# Reading a minibinder interface, edit by edit

The starting design is a 63-residue minibinder that lays two helices against its target, a helix-turn-helix transcriptional regulator from the Terrabacteria group.

Target sequence: MLDLLANKWSALAIGALEDGPQRFGQLRRRLEGVSPKVLSQTLRRLEDHGMLTRTVYAEVPPRVEYELTDLGHSASVPLKDLRNWVEENVPRH

Starting binder sequence: MSEAEIDARLAGLKRPVRRRLRPVVRLILAQGPTEKSRETIEFVLDVVRDAANAVERRFRAAN

Backbone model:
Amino acid sequence: MLDLLANKWSALAIGALEDGPQRFGQLRRRLEGVSPKVLSQTLRRLEDHGMLTRTVYAEVPPRVEYELTDLGHSASVPLKDLRNWVEENVPRH
Amino acid sequence: MSEAEIDARLAGLKRPVRRRLRPVVRLILAQGPTEKSRETIEFVLDVVRDAANAVERRFRAAN
């Protein structure tokens, strides 16, 4: 069960990053219901598999951004297709 | 890892999803060591498989 939830957040995080780099706080707001601990674990797992990179900008305070790699973008394609299919085939109300 | 092994792991997925995953698997295999590549392929397959299953459940519940 925890693995199923982790895969859900991985898919949603990949989707949130399709449009470009995001900060941790932006991702947390877009992925409603995710805890900071779970989001951190999700991003680490994605990074470990080469799906995203984490960049620290030397600012005060430091700014951290996450961005999909080429592999991350390639994996986003089937996930985007699935999301679009839901929007086209599931009634709105 | 052979195409047949990949297809076997994707057997529970619809053909359009399987077709979109093949380029992802090829990109992974082109990038690195076979053992790490296998782990990353399994990770990606699991993520996409779970998403596809969730979509199918939503569709069945709506119909």

On the binder's first helix, Arg20 forms a salt bridge with target Asp81, Val24 rests on target Ser74 and Ala75, and Leu27 and Ile28 cover target Leu71. The second helix makes hydrogen bonds from Lys36 to the backbone of target Asp48, from Thr40 to target His49, and from Asp50 to target Asn7. Its hydrophobic face begins with Phe43, which lies against target Arg45, Leu46 and His49, and runs through Val44, Val47, Val48, Ala52 and Val55 to Phe59, which meets target Trp85.

All structures and outcomes here are computed, not measured. Each mutant carries edits to the binder and is compared with its parent, the best design so far.

## 1. Gln31Met + Phe43Leu

Predicted binding with Gln31Met + Phe43Leu worsens sharply. Before the edits, Gln31 only grazes target Leu71, while Phe43 sits against target Arg45, Leu46 and His49. The mutant cannot be placed reliably on the target. Losing the broad aromatic ring is a plausible cause, but the two edits cannot be separated.

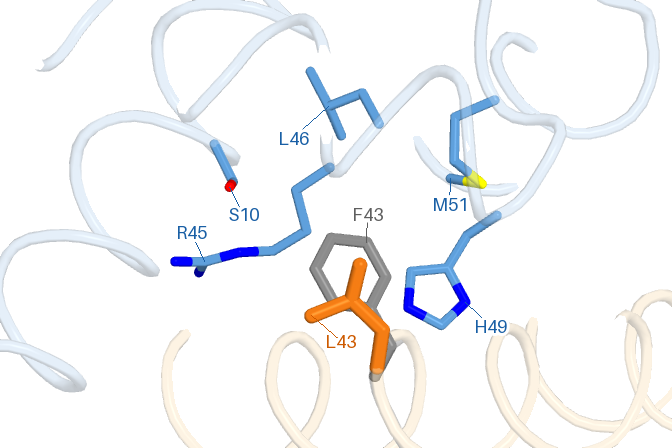
Phe43Leu overlaid on the earlier design's pose, with the old side chain gray, the new one orange, and target Ser10, Arg45, Leu46, His49 and Met51 blue. The close-ups each come from a single predicted structure, whose polar contacts are dashed; the text goes by what most predictions agree on, which may be fewer bonds.

## 2. Leu21Phe + Ile28Thr

Given Leu21Phe + Ile28Thr, the binder is expected to bind the target much worse. Leu21 originally brushes target Pro78 and Ile28 leans on target Leu71, but the mutant has no dependable binding mode. The larger ring may crowd the first helix, or the small, polar threonine may cover the target's leucine poorly.

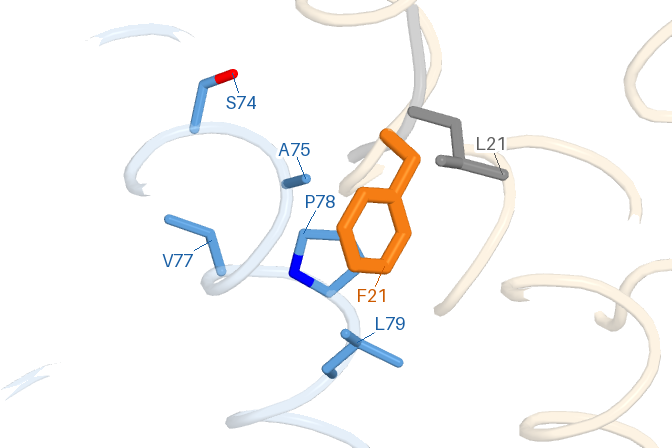
Leu21Phe overlaid on the earlier pose, with target Ser74, Ala75, Val77, Pro78 and Leu79.

## 3. Phe43His

Phe43His makes a far worse binder in the prediction. This single edit, facing target Arg45, Leu46 and His49, leaves the binder's whole placement uncertain. Histidine is aromatic but smaller and more polar, which suggests that the site needs phenylalanine's hydrophobic bulk and that a ring alone is not enough.

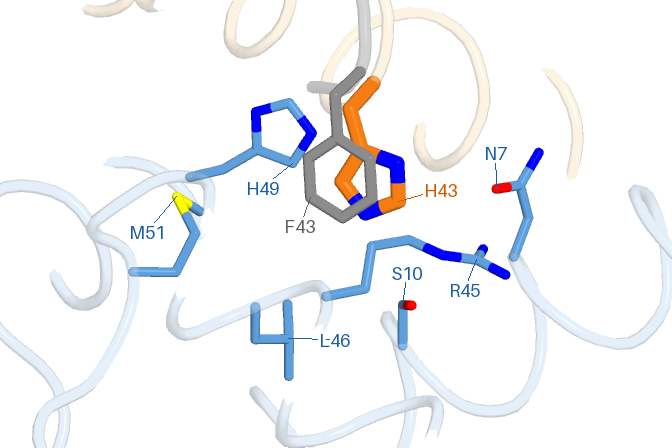
Phe43His overlaid on the earlier pose, with target residues including Arg45, Leu46 and His49.

## 4. Leu21Arg + Asp50Lys

Against the target, the Leu21Arg + Asp50Lys mutant is predicted to perform far worse than the best design so far. In the parent, Leu21 lies at the edge of target Pro78 and Asp50 hydrogen-bonds to target Asn7. No trustworthy arrangement emerges for the mutant. Both edits add positive charge, and lysine cannot accept a hydrogen bond as aspartate can, but either edit could be responsible.

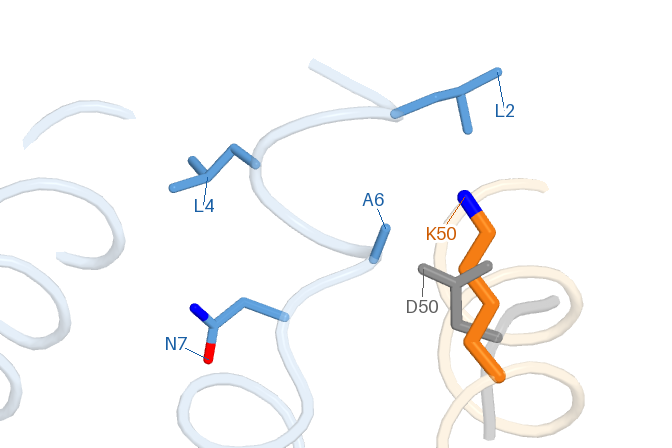
Asp50Lys with target Leu2, Leu4, Ala6 and Asn7.

## 5. Leu27Ile + Phe43Ser

Leu27Ile + Phe43Ser leaves the binder's predicted hold on the target much looser. Isoleucine reshapes a side chain that covers target Leu71, while serine removes the ring beside target Arg45, Leu46 and His49. Again the complex is poorly defined. The result fits a need for phenylalanine at position 43, though Leu27Ile may contribute.

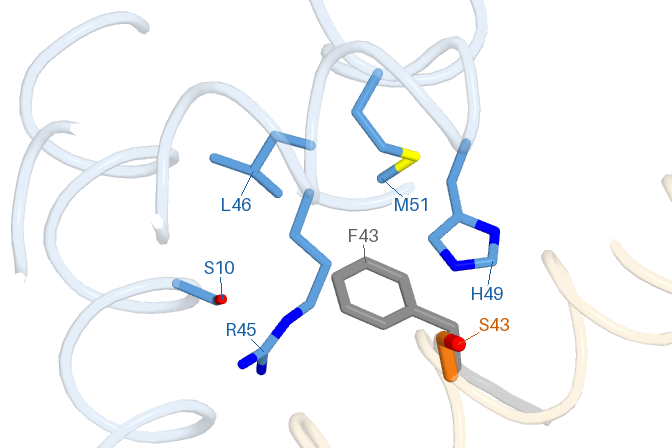
Phe43Ser overlaid on the earlier pose, with target Ser10, Arg45, Leu46, His49 and Met51.

## 6. Ala51Ser

Predicted binding with Ala51Ser holds. Alanine makes glancing contact with target Leu79 and Leu82, and serine does the same while just reaching target Ala11. A small side chain seems to fit here with or without a hydroxyl. The edit is not kept.

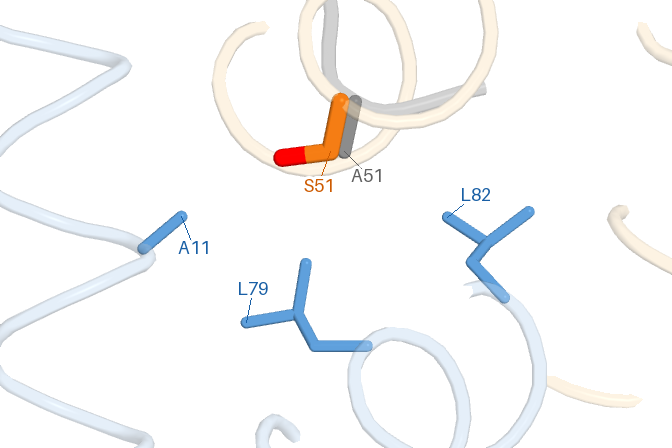
Ala51Ser with target Ala11, Leu79 and Leu82.

## 7. Lys36Asn

If the binder is given Lys36Asn, it is expected to bind worse. Lysine donates a hydrogen bond to the backbone of target Asp48, whereas asparagine finds no lasting partner on the target, probably because it is too short to span the gap. The starting design remains the best so far.

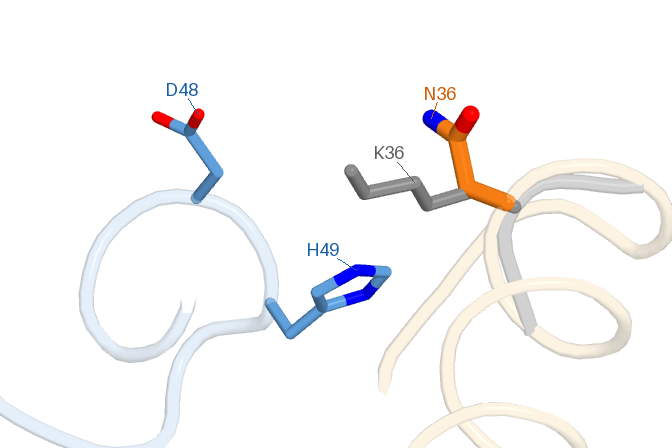
Lys36Asn with target Asp48 and His49.

## 8. Val55Ala

Val55Ala gives a better predicted binder and is carried forward. Valine contacts target Leu82, Trp85 and Val86, while alanine retains only the tryptophan. Binder Arg20 also loses its close packing against target Asp81, though the salt bridge stays. Lost contacts do not explain a gain, but perhaps the smaller side chain lets the helix settle more comfortably. Alanine also favors helices more than β-branched valine does.

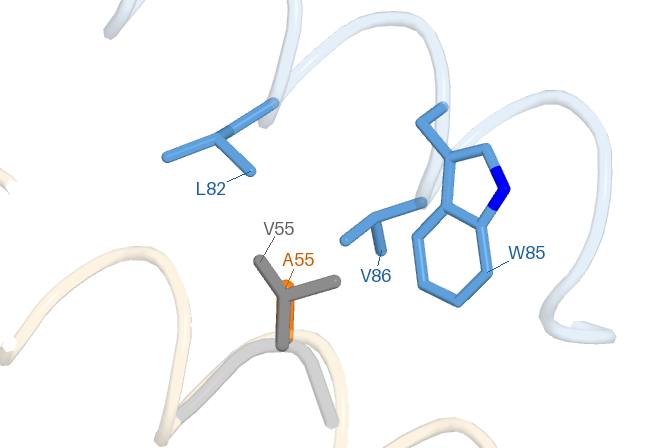
Val55Ala with target Leu82, Trp85 and Val86.

## 9. Arg58Lys

The Arg58Lys mutant is predicted to perform on par with the best design so far. Both side chains are long, flexible and positive, and both merely skim target Val86 and Val90. Arginine stays, although its guanidinium group appears to offer nothing special here.

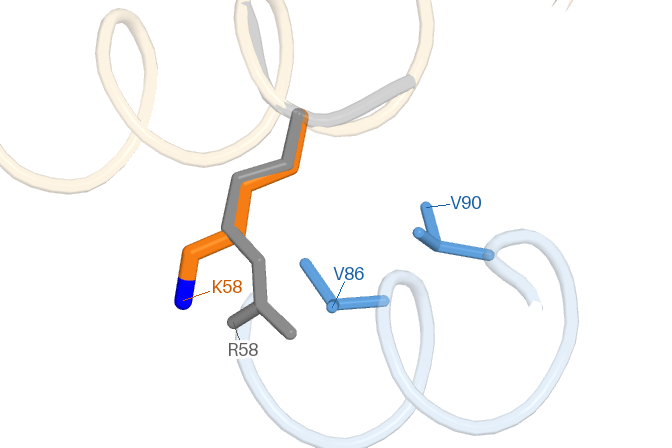
Arg58Lys with target Val86 and Val90.

## 10. Arg58Tyr

Arg58Tyr leaves the modelled hold on the target far looser. Yet tyrosine presses against target Val86 and Val90, which arginine only skims, and binder Arg20 regains its packing against target Asp81. These contacts do not account for the loss. An interface that looks fuller need not fare better.

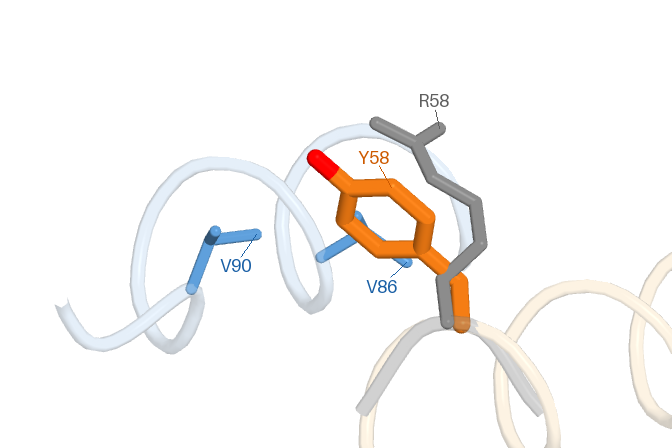
Arg58Tyr with target Val86 and Val90.

## 11. Pro16Gln + Asp46Asn

Predicted binding with Pro16Gln + Asp46Asn improves greatly, and both edits join Val55Ala. Pro16 has no stable contact with the target, but Gln16 lies against target Asp81 and hydrogen-bonds to it. Position 46 grazes target Asn7 before and after.

More of the binder's first helix now engages: Arg9 hydrogen-bonds to target Asn89, and Leu13 settles on target Leu82 and Trp85. On the second helix, Ala55 loses touch with that tryptophan. Proline lacks a backbone NH and distorts helices, so replacing it may let this stretch lie closer. Asp46Asn also removes a negative charge, however, and neither edit can take the credit alone.

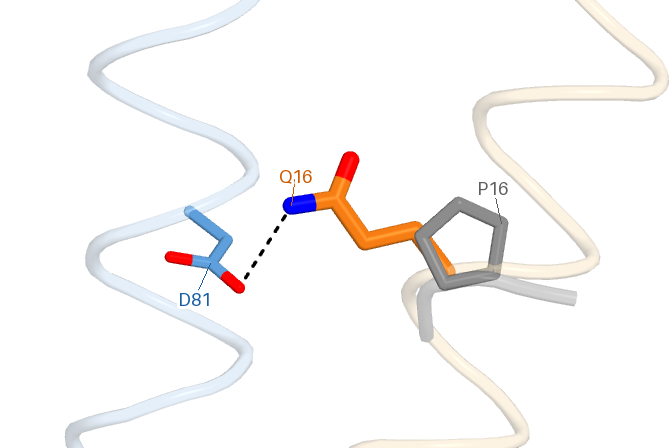
Pro16Gln with target Asp81.

## 12. Val24Asp + Ala51Ile

Given Val24Asp + Ala51Ile, the binder is expected to bind much worse. In the parent, Val24 rests on target Ser74 and Ala75, and Ala51 lightly touches target Leu79 and Leu82. The mutant cannot be positioned with any certainty. Aspartate may bury an unpaired charge, isoleucine may overfill a shallow space, or both may happen.

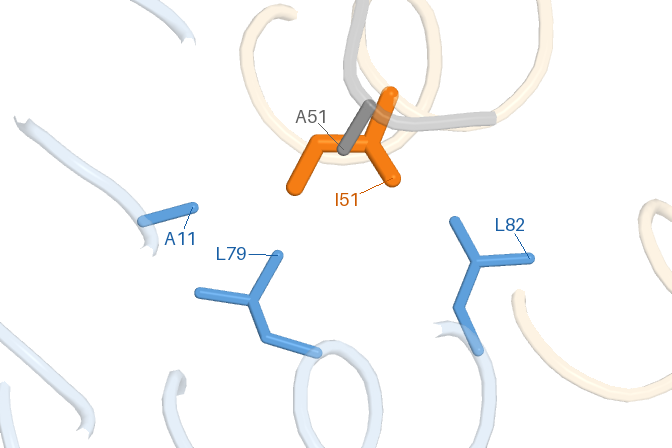
Ala51Ile with target Ala11, Leu79 and Leu82.

## 13. Leu27Met

Leu27Met brings no real change in predicted binding. Methionine keeps the contact with target Leu71 and extends to target Ser74. Either hydrophobic side chain apparently covers this patch well enough, and leucine is retained.

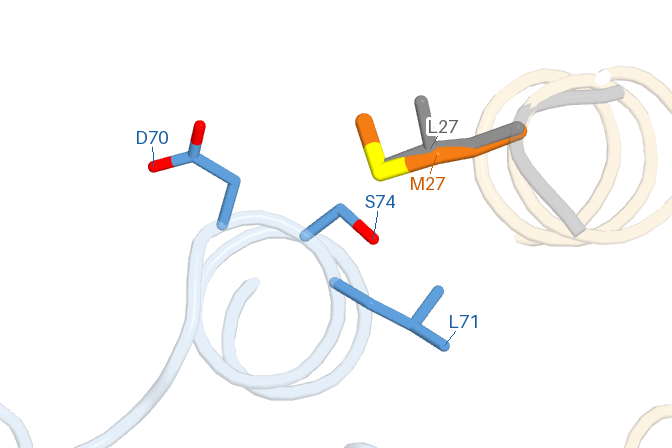
Leu27Met with target Asp70, Leu71 and Ser74.

## 14. Phe59Tyr + Asn63Gln

The Phe59Tyr + Asn63Gln mutant is computed to perform about as well as the best design so far. Either ring at position 59 lies against target Trp85, Asn89 and Val90, and either amide at the binder's tail brushes target Asn89. Binder Arg9 gains packing against target Trp85, while binder Gln16 and Arg58 lose theirs against target Asp81 and Val90, respectively. These conservative edits seem to preserve what matters, and neither is kept.

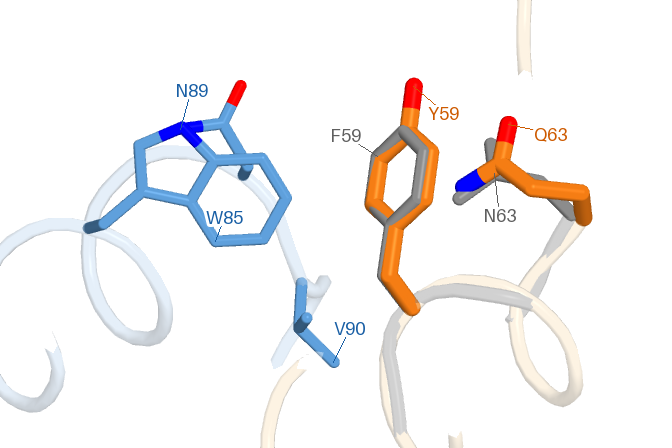
Phe59Tyr + Asn63Gln with target Trp85, Asn89 and Val90.

## 15. Thr40Ser

Thr40Ser leaves the predicted hold essentially as it was. Serine, like threonine, sits against target His49 and hydrogen-bonds to it. The shared hydroxyl is probably the useful part and the methyl group dispensable. Threonine stays.

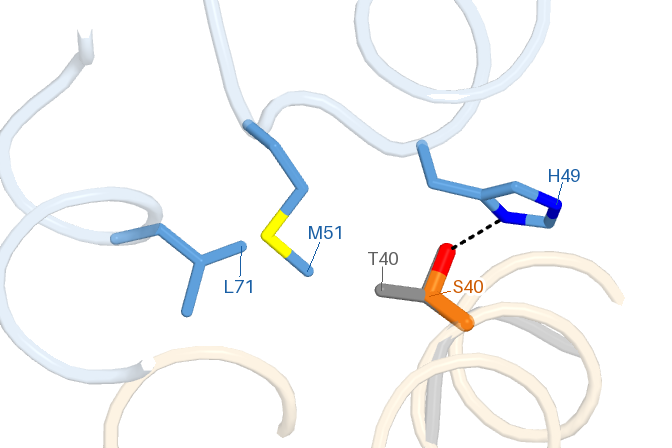
Thr40Ser with target His49, Met51 and Leu71.

## 16. Val48Tyr + Arg58Trp

Computed binding with Val48Tyr + Arg58Trp worsens greatly. Tyr48 keeps valine's contacts with target Pro78 and Leu79, and also reaches target Ala75 and hydrogen-bonds to its backbone. Trp58 rests on target Val86, where arginine meets target Val90. Elsewhere, binder Gln16 loses both its hydrogen bond and its packing with target Asp81, and binder Val44 parts from target Met51. One or both large rings may wedge the binder away from its established contacts.

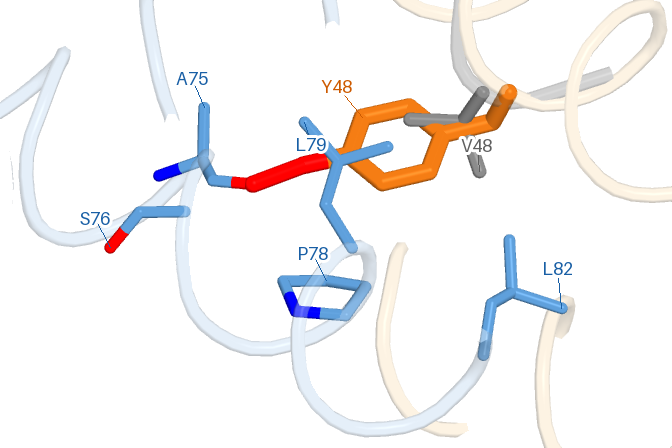
Val48Tyr with target Ala75, Ser76, Pro78, Leu79 and Leu82.

## 17. Ala52Phe

If the binder is given Ala52Phe, it is expected to bind better, and the edit is carried forward. The partner is target Leu82 both before and after. Phenylalanine presumably buries more of that hydrophobic side chain than a methyl group can, improving a contact that already exists.

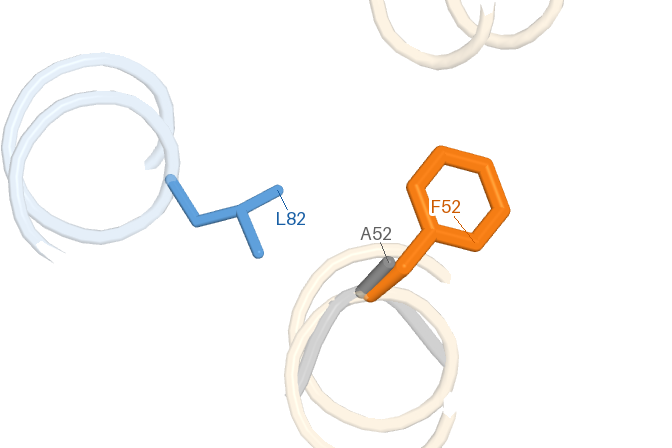
Ala52Phe with target Leu82.

## 18. Arg20Ser

Arg20Ser makes no appreciable difference to predicted binding. Serine still touches target Val77 and Pro78, and a hydrogen bond replaces the salt bridge to target Asp81. Binder Leu21 gains packing against target Pro78, while binder Gln16 loses its hydrogen bond to target Asp81. The salt bridge thus seems replaceable in this design, but with nothing gained, arginine remains.

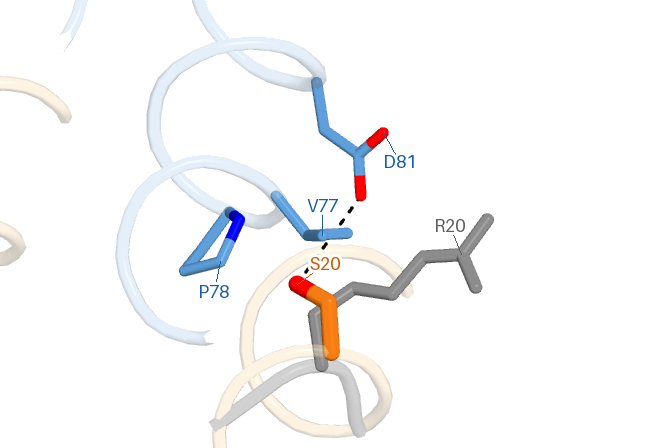
Arg20Ser with target Val77, Pro78 and Asp81.

## 19. Arg58Phe

Against the target, the Arg58Phe mutant is predicted to perform on par with the best design so far, and it is not kept. The contact shifts from target Val86 to target Val90. Since this ring is tolerated, aromatic bulk alone cannot explain the loss with Arg58Tyr. Tyrosine's hydroxyl could matter, but so could the edits acquired between the two mutants.

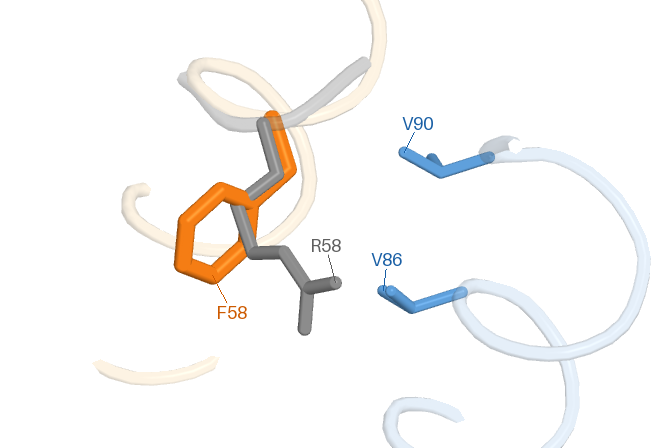
Arg58Phe with target Val86 and Val90.

## The final design

The best design overall is mutant 17, which carries Pro16Gln + Asp46Asn + Ala52Phe + Val55Ala. It is predicted to bind far better than the starting design, and its interface is modelled with confidence.

Final binder sequence: MSEAEIDARLAGLKRQVRRRLRPVVRLILAQGPTEKSRETIEFVLNVVRDAFNAAERRFRAAN

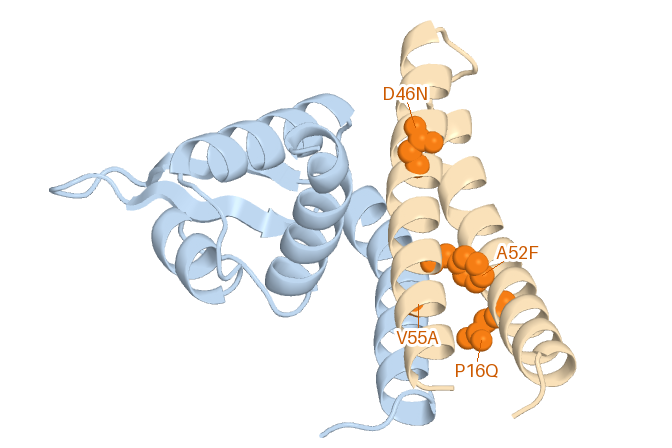
The whole final complex, with the target pale blue, the binder pale orange, and the side chains that differ from the start as orange spheres.

## What this target wants from a binder

The predictions favor a hydrophobic face spread over both binder helices. On the second, Phe43 against target Arg45, Leu46 and His49 is the clearest requirement. Val44, Val47 and Val48 continue the face across target Met51, Ala11, Pro78 and Leu79, and a ring at position 59 covers target Trp85 and Val90. Size preferences are local: near target Leu82, phenylalanine is favored over alanine at binder position 52, but alanine over valine at 55. On the first helix, Leu10, Leu13 and Val17 cover the patch around target Leu82 and Trp85, while Val24, Leu27 and Ile28 cover the stretch from target Leu71 to Ala75.

Around this face, the predictions favor polar side chains that can reach a partner. Binder position 36 does better with lysine than asparagine at the backbone of target Asp48, and either threonine or serine at 40 serves target His49. The best design also pairs Asp50 with target Asn7, Arg9 with target Asn89, and Gln16 and Arg20 with target Asp81. Glutamine at 16 is supported only together with asparagine at 46.

The predictions argue against histidine at binder position 43, asparagine at 36 and tyrosine at 58. Paired edits give less certain warnings against other small replacements for Phe43, new or reversed charges at 21, 24 and 50, threonine at 28, and extra bulk at 21, 48 and 51. An added contact is no guarantee of a predicted gain, so each side chain is best judged together with its effect on the rest of the interface.